Q: The target is a DNA-binding protein from Nitrobacteraceae, possibly just one domain of it, and the binder is a nanobody.

Target: MDAATTPLNALPETLAGRLTLGAIARLDPETLLHEHEAAEVLLHSKRTLERWRSLGKGPKAKKIGARRVAYTVGAVLEFAGVAA

Starting nanobody: EVQLQASGGGLVQAGGSLRLSCAASGRTDIISAMAWFRQAPGKEREFVTAISLISGKTSYTDSVKGRFTISRDNAKNTVYLEMNSLKPEDTAVYYCATLLGGGWRYVTRESEYDYWGQGTQVTVSS

Predicted structure:
């Protein structure tokens, strides 16, 4: 069963409870997370991730529109030091 | 900007113990990890230990494993280094440093750390 095929489609029941590193480690590494989802996993605010990105830091972001970014599960796991 | 205040150093005989602390202030919301480095006279500064503020993961250089313990105060923004079974080779200035959104893979690399404390001297006599 592929419970999280499109994280940007906002399926809270599939990810009900807390988004954690352990939970996302089970997802396809190419699965996209909204910035607020990546922030929750990393135990920081969305504002912090935005600040990291402005400094050239944080997980590698993927541009998905003119002013929108997302993060792959793989990028978040690598940033945190968790093997996929 | 982040300011770091390291304290707790001193003179101790071999086999003794010390506890260092490092308090961070300023823009602490962007810190992802905190670390201790040390520099002995005439040597390059070297990684000692770090703790992730994301996962609680720790890393230690081999020469201190089992003797040193890094921990974080639950009030956050302060880390401690408990140093036990100290040896003369541990004599150095100990610096705390902060990693601002750097990946854990690079936690031992001095060049990845953005803000540094002024250091605290640890001297271990034989």
């Amino acid at each position: 069963m592929d419970a999280a095929t499109t994280p940007l489609n906002a399926l809270p029941e599939t990810l009900a409870g807390r988004l954690t590193l352990g939970a996302i480690a089970r997802l396809d590494p190419e699965t996209l997370l909204h910035e607020h989802e990546a922030a929750e996993v990393l135990l920081h605010s969305k504002r912090t991730l935005e600040r990291w990105r402005s400094l050239g830091k944080g997980p590698k972001a993927k541009k998905i529109g003119a002013r929108r970014v997302a993060y792959t599960v793989g990028a978040v796991l690598e940033f945190a030091g968790v093997a996929a | 900007e982040v300011q770091l205040q390291a304290s707790g150093g001193g003179l101790v005989q071999a086999g003794g113990s010390l506890r260092l602390s490092c308090a961070a202030s300023g823009r602490t919301d962007i810190i992802s990890a905190m670390a201790w480095f040390r520099q002995a006279p005439g040597k390059e500064r070297e990684f000692v230990t770090a703790i992730s503020l994301i996962s609680g993961k720790t890393s230690y250089t081999d020469s201190v494993k089992g003797r040193f313990t890094i921990s974080r105060d639950n009030a956050k923004n302060t880390v401690y280094l408990e140093m036990n079974s100290l040896k003369p080779e541990d004599t150095a200035v100990y610096y705390c440093a902060t990693l601002l959104g750097g990946g854990w893979r690079y936690v031992t690399r001095e060049s990845e750390y953005d803000y540094w404390g002024q250091g605290t001297q640890v001297t271990v006599s034989s």

Where do they meet?

A: The site includes the target's helical residues Leu42, Thr48, Arg51, Trp52 and Phe79, and its loop residues His44, Lys57, Gly58 and Gly81. All three of the nanobody's binding loops, the CDRs, reach it. Numbering is sequential along each chain, not by an antibody scheme. All structures and outcomes here are computed predictions, and real binding may differ.

Q: What does S32T do in CDR1?

A: It scores about level with the starting design. Ser32 rests against target Trp52, and threonine's extra methyl group extends the contact to target Phe79. Binder Leu100 also gains a backbone hydrogen bond to target Lys57, but these additions bring no clear benefit, so Ser32 stays.

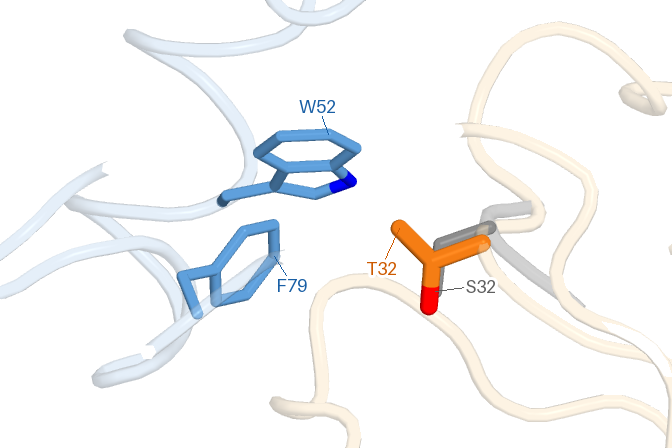
S32T beside target Trp52 and Phe79, with the old side chain gray, the new one orange and target residues blue. Here and below, any dashes link polar atoms that lie close in one sampled model; some don't hold up in repeat predictions, and the text doesn't count them.

Q: What about I54Q/G103K, in CDR2 and CDR3?

A: Predicted binding is essentially unchanged, and neither mutation is kept. Ile54 lies against target Leu42 and Phe79, whereas the polar glutamine retains only Leu42. Gly103 grazes Phe79, while lysine forms a salt bridge with target Glu78. The loss and gain may cancel.

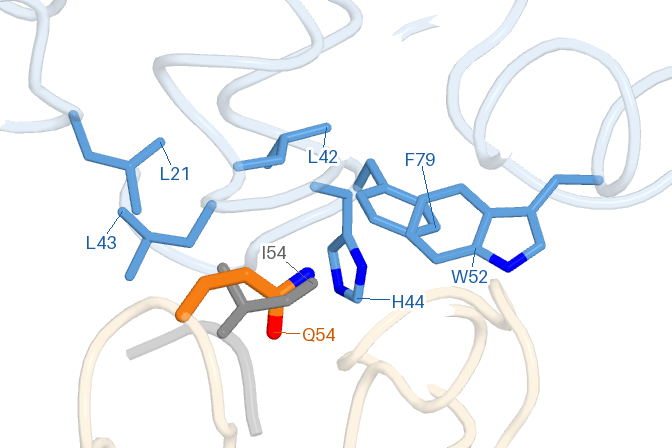
I54Q among target Leu21, Leu42, Leu43, His44, Trp52 and Phe79.

Q: And D114A in CDR3?

A: This variant scores about the same as the start. Alanine loses Asp114's salt bridge to target Lys57, suggesting that the charge pair contributes little here. Aspartate remains.

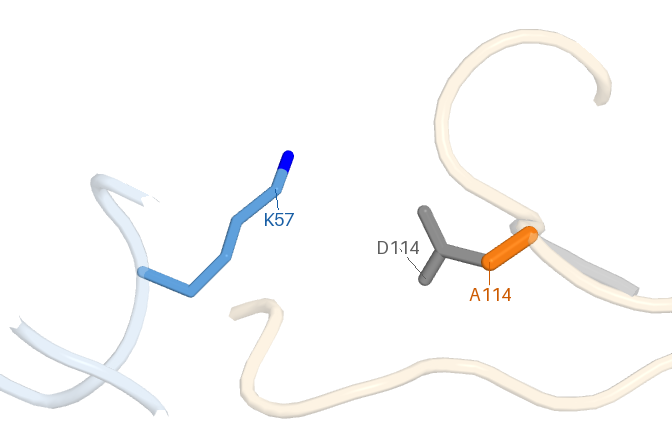
D114A with target Lys57.

Q: How does G102E fare in the same loop?

A: It leaves predicted stability much as it was and is set aside. Gly102 only brushes target Phe79, and glutamate adds just a glancing contact with target Lys57, forming no salt bridge despite the opposite charges.

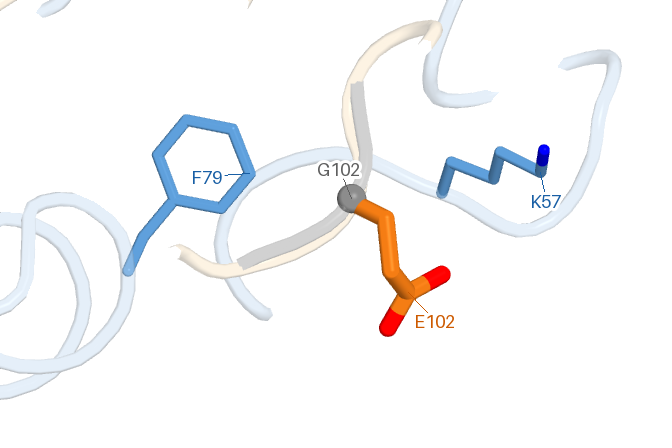
G102E near target Lys57 and Phe79.

Q: What happens with R105K, also in CDR3?

A: The mutation is predicted to stabilize the complex, and this variant becomes the current lead. Both arginine and the smaller lysine form a salt bridge with target Glu78, so the contacts don't explain the gain.

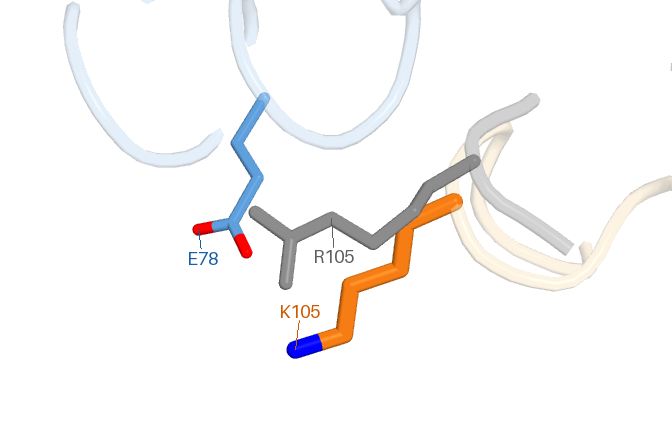
R105K with target Glu78.

Q: What does D29E do in CDR1?

A: It scores on a par with the current lead and isn't retained. Asp29 has a backbone hydrogen bond with target His44 and another hydrogen bond to target Thr48. The longer glutamate keeps only the first, so the second seems dispensable.

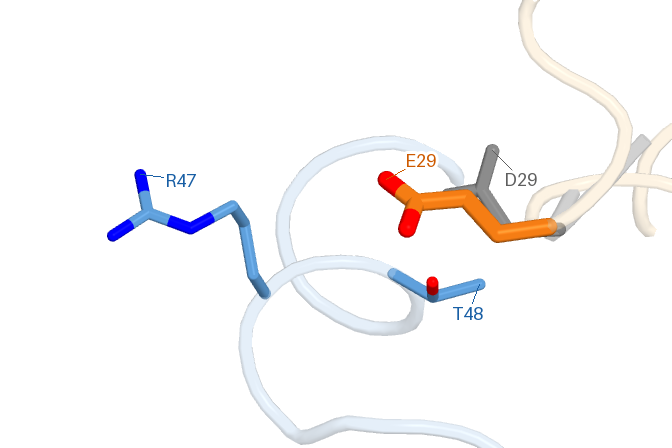
D29E beside target Arg47 and Thr48.

Q: How about I30V/G101Y, in CDR1 and CDR3?

A: This variant is predicted to bind far worse and is dropped. In the current lead, Ile30 leans on target Thr48 and Arg51 and has a backbone hydrogen bond with target Trp52, while Gly101 bonds backbone to backbone with target Gly58. The variant cannot be placed reliably, so its contacts are unknown, and neither mutation can be blamed alone.

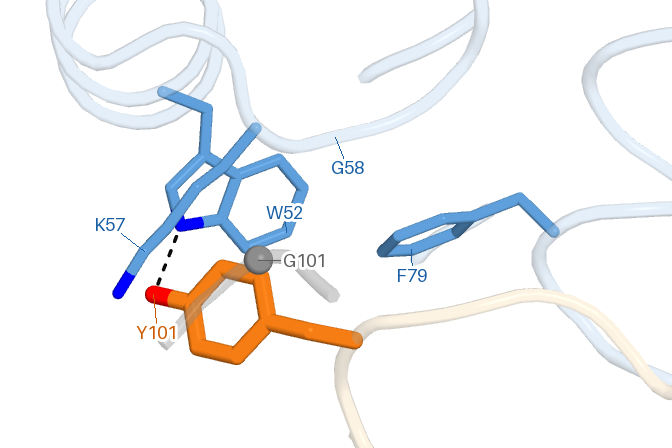
G101Y with target Trp52, Lys57, Gly58 and Phe79.

Q: And K57R/G101S, in CDR2 and CDR3?

A: It scores far below the current lead, which stands. The nanobody's own Lys57 normally hydrogen-bonds to the backbone of target Gly81, but this variant has no trustworthy arrangement to compare. Arginine preserves the charge, so suspicion falls on replacing Gly101 again, though serine's effect isn't isolated.

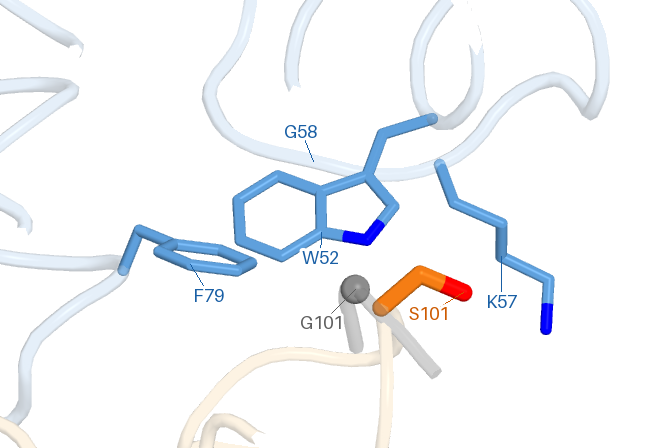
G101S with target Trp52, Lys57, Gly58 and Phe79.

Q: What does W104V do in CDR3?

A: It is predicted to destabilize the complex, so Trp104 stays. Valine preserves tryptophan's backbone hydrogen bond with target Phe79 and its contact with Gly81, and adds target Ala80. Binder Ile54 also gains contacts with target Trp52 and Ala80. However, CDR1 loses Asp29's bond to target His44 and Ile30's contact with target Thr48. The bulky ring may help seat the nanobody as a whole.

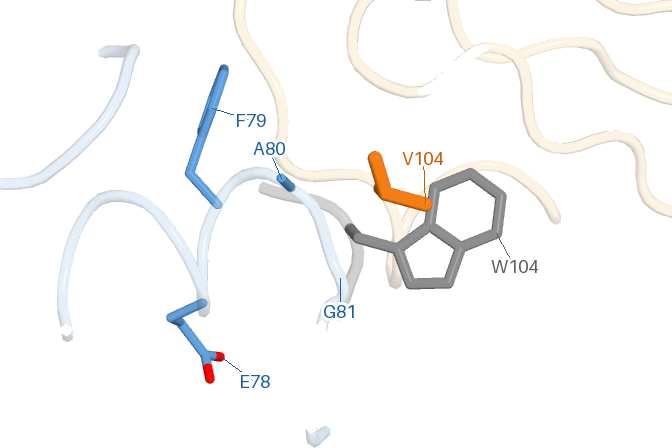
W104V alongside target Glu78, Phe79, Ala80 and Gly81.

Q: What about G101W/W104E?

A: Predicted binding is much worse, and the pair is discarded. The original residues make backbone hydrogen bonds with target Gly58 and Phe79, respectively, while the variant has no dependable placement. Added bulk at 101, a charge replacing the ring at 104, or both could be responsible.

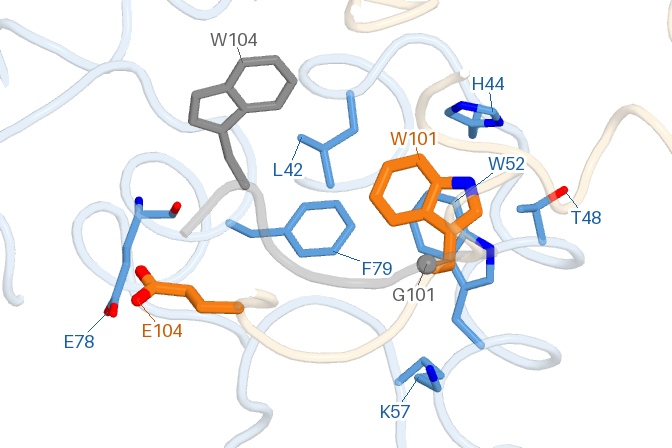
G101W/W104E laid onto the earlier design's pose, with target residues including Trp52, Lys57, Glu78 and Phe79.

Q: How does L100V fare in CDR3?

A: It scores above the current lead and takes its place, carrying R105K along. Leucine only skims target Trp52 and Lys57. Valine does likewise and also grazes target Leu55, while binder Ile30 loses contact with target Thr48. These contacts hardly explain the improvement, though valine's branching near the backbone might favor a useful loop shape.

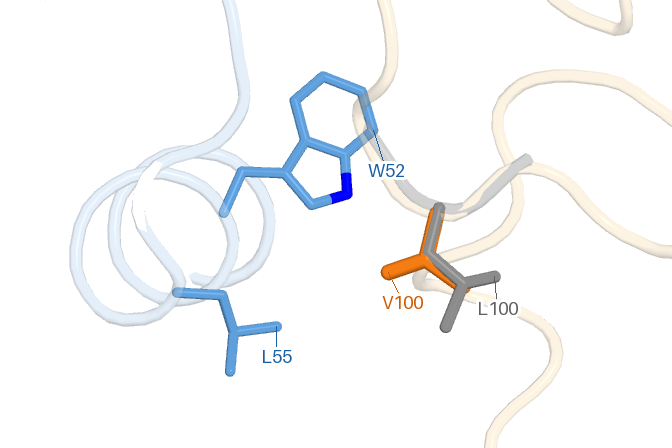
L100V near target Trp52 and Leu55.

Q: What comes of I30L/G101L?

A: The pair is predicted to destabilize the complex greatly and isn't adopted. Ile30 and Gly101 have backbone hydrogen bonds with target Trp52 and Gly58, but the variant's position is too uncertain to assign contacts. Swapping isoleucine for leucine is chemically mild, making the loss of glycine the likelier cause.

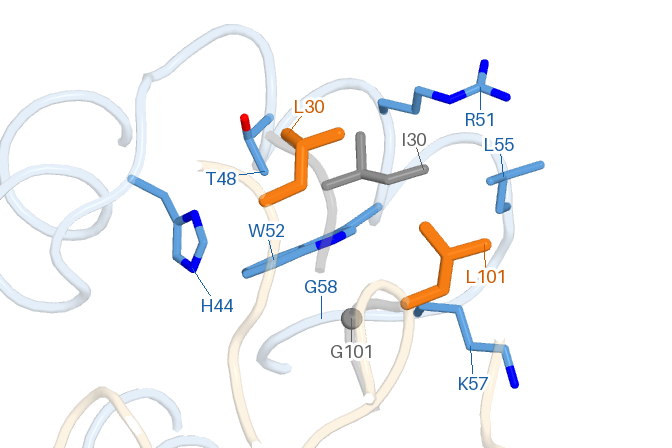
I30L/G101L amid target residues including Thr48, Arg51, Trp52 and Gly58.

Q: And S32F/G103N?

A: This variant falls far below the current lead and is rejected. Ser32 sits against target Trp52 and Gly103 just reaches target Phe79, but with both enlarged, no convincing pose emerges. Since threonine is tolerated at 32 and lysine at 103 in earlier variants, crowding by phenylalanine is plausible but unproven.

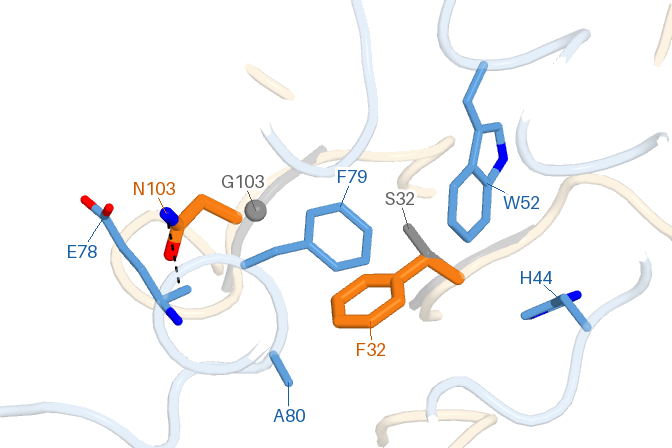
S32F/G103N with target His44, Trp52, Glu78, Phe79 and Ala80.

Q: What does R109Q do in CDR3?

A: It makes no appreciable difference to predicted binding, so Arg109 remains. Neither arginine nor glutamine has a lasting contact with the target, which probably explains why the charge matters little.

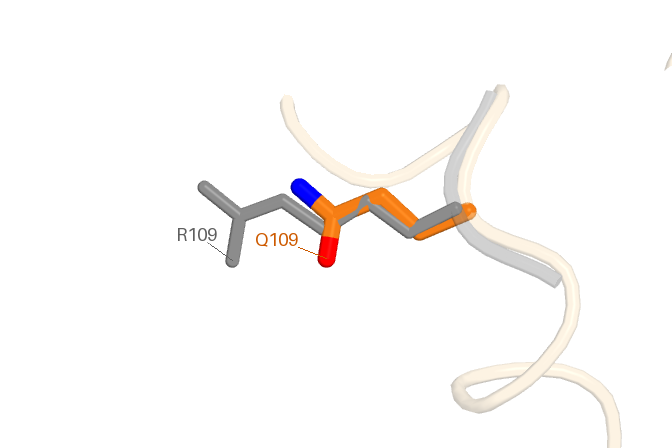
R109Q, with no target residue close enough to draw.

Q: How about I30D/G103P?

A: This variant is predicted to bind better and becomes the current lead. Asp30 keeps isoleucine's backbone hydrogen bond with target Trp52, adds a hydrogen bond to target Thr48, and lies against target Arg51, forming a salt bridge. Pro103 nestles against target Phe79, which glycine only brushes, and its ring may stiffen the loop. Elsewhere, binder Asp114 regains its salt bridge to target Lys57, while binder Asp29 loses its bond to Thr48. Either mutation, or both, could supply the gain.

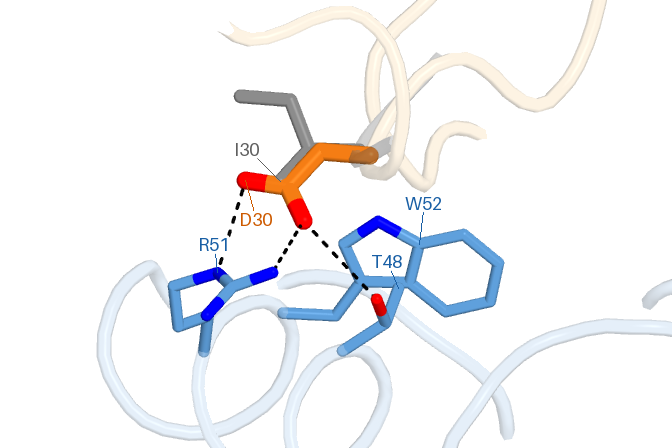
I30D with target Thr48, Arg51 and Trp52.

Q: What does G101W do by itself?

A: It scores far below the current lead, so glycine stays. Gly101 pairs its backbone with target Gly58, whereas the tryptophan variant has no reliable pose. Here a single mutation at 101 is enough. Every variant replacing this glycine fares badly, even the one with serine, so the position may lack room for a side chain or need backbone angles that favor glycine.

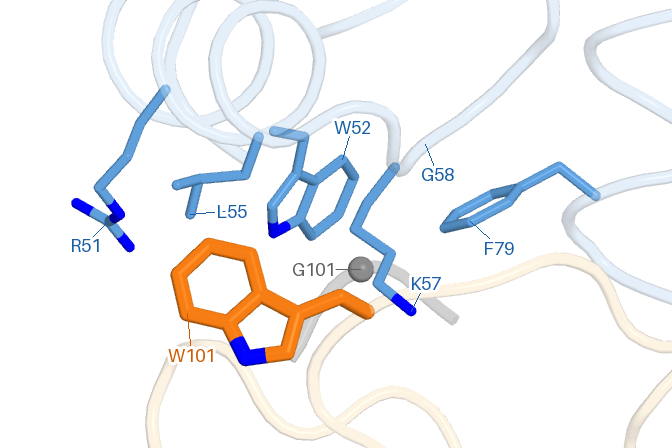
G101W among target Arg51, Trp52, Leu55, Lys57, Gly58 and Phe79.

Q: Which design comes out best overall?

A: The nanobody carrying I30D/L100V/G103P/R105K scores far above the start, and its interface is predicted with confidence.

Its sequence is: EVQLQASGGGLVQAGGSLRLSCAASGRTDDISAMAWFRQAPGKEREFVTAISLISGKTSYTDSVKGRFTISRDNAKNTVYLEMNSLKPEDTAVYYCATLVGGPWKYVTRESEYDYWGQGTQVTVSS

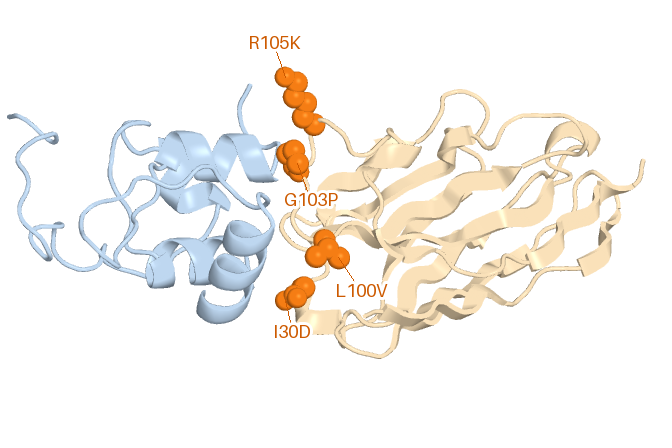
The whole final complex, with the target pale blue, the binder pale orange and side chains that differ from the start as orange spheres.

Q: What does this target want from a binder?

A: The predictions favor a CDR3 that bonds backbone to backbone with the target, Gly101 to target Gly58 and Trp104 to target Phe79. They also favor Asp30, facing target Thr48 and Arg51, together with Pro103 against Phe79. Val100 and Lys105 help for less evident reasons: in the final complex, Val100 has a backbone hydrogen bond with target Lys57, while Lys105 shows no steady contact.

On the binder, a small residue at 32 meets target Trp52, hydrophobic Ile54 covers target Leu42, His44 and Phe79, and Ile31 and Lys57 hydrogen-bond to target His44 and Gly81, respectively.

The predictions argue against replacing Gly101 or shrinking Trp104 to valine and, less certainly, against a bulky ring at 32. An extra contact or salt bridge does not by itself ensure better predicted binding.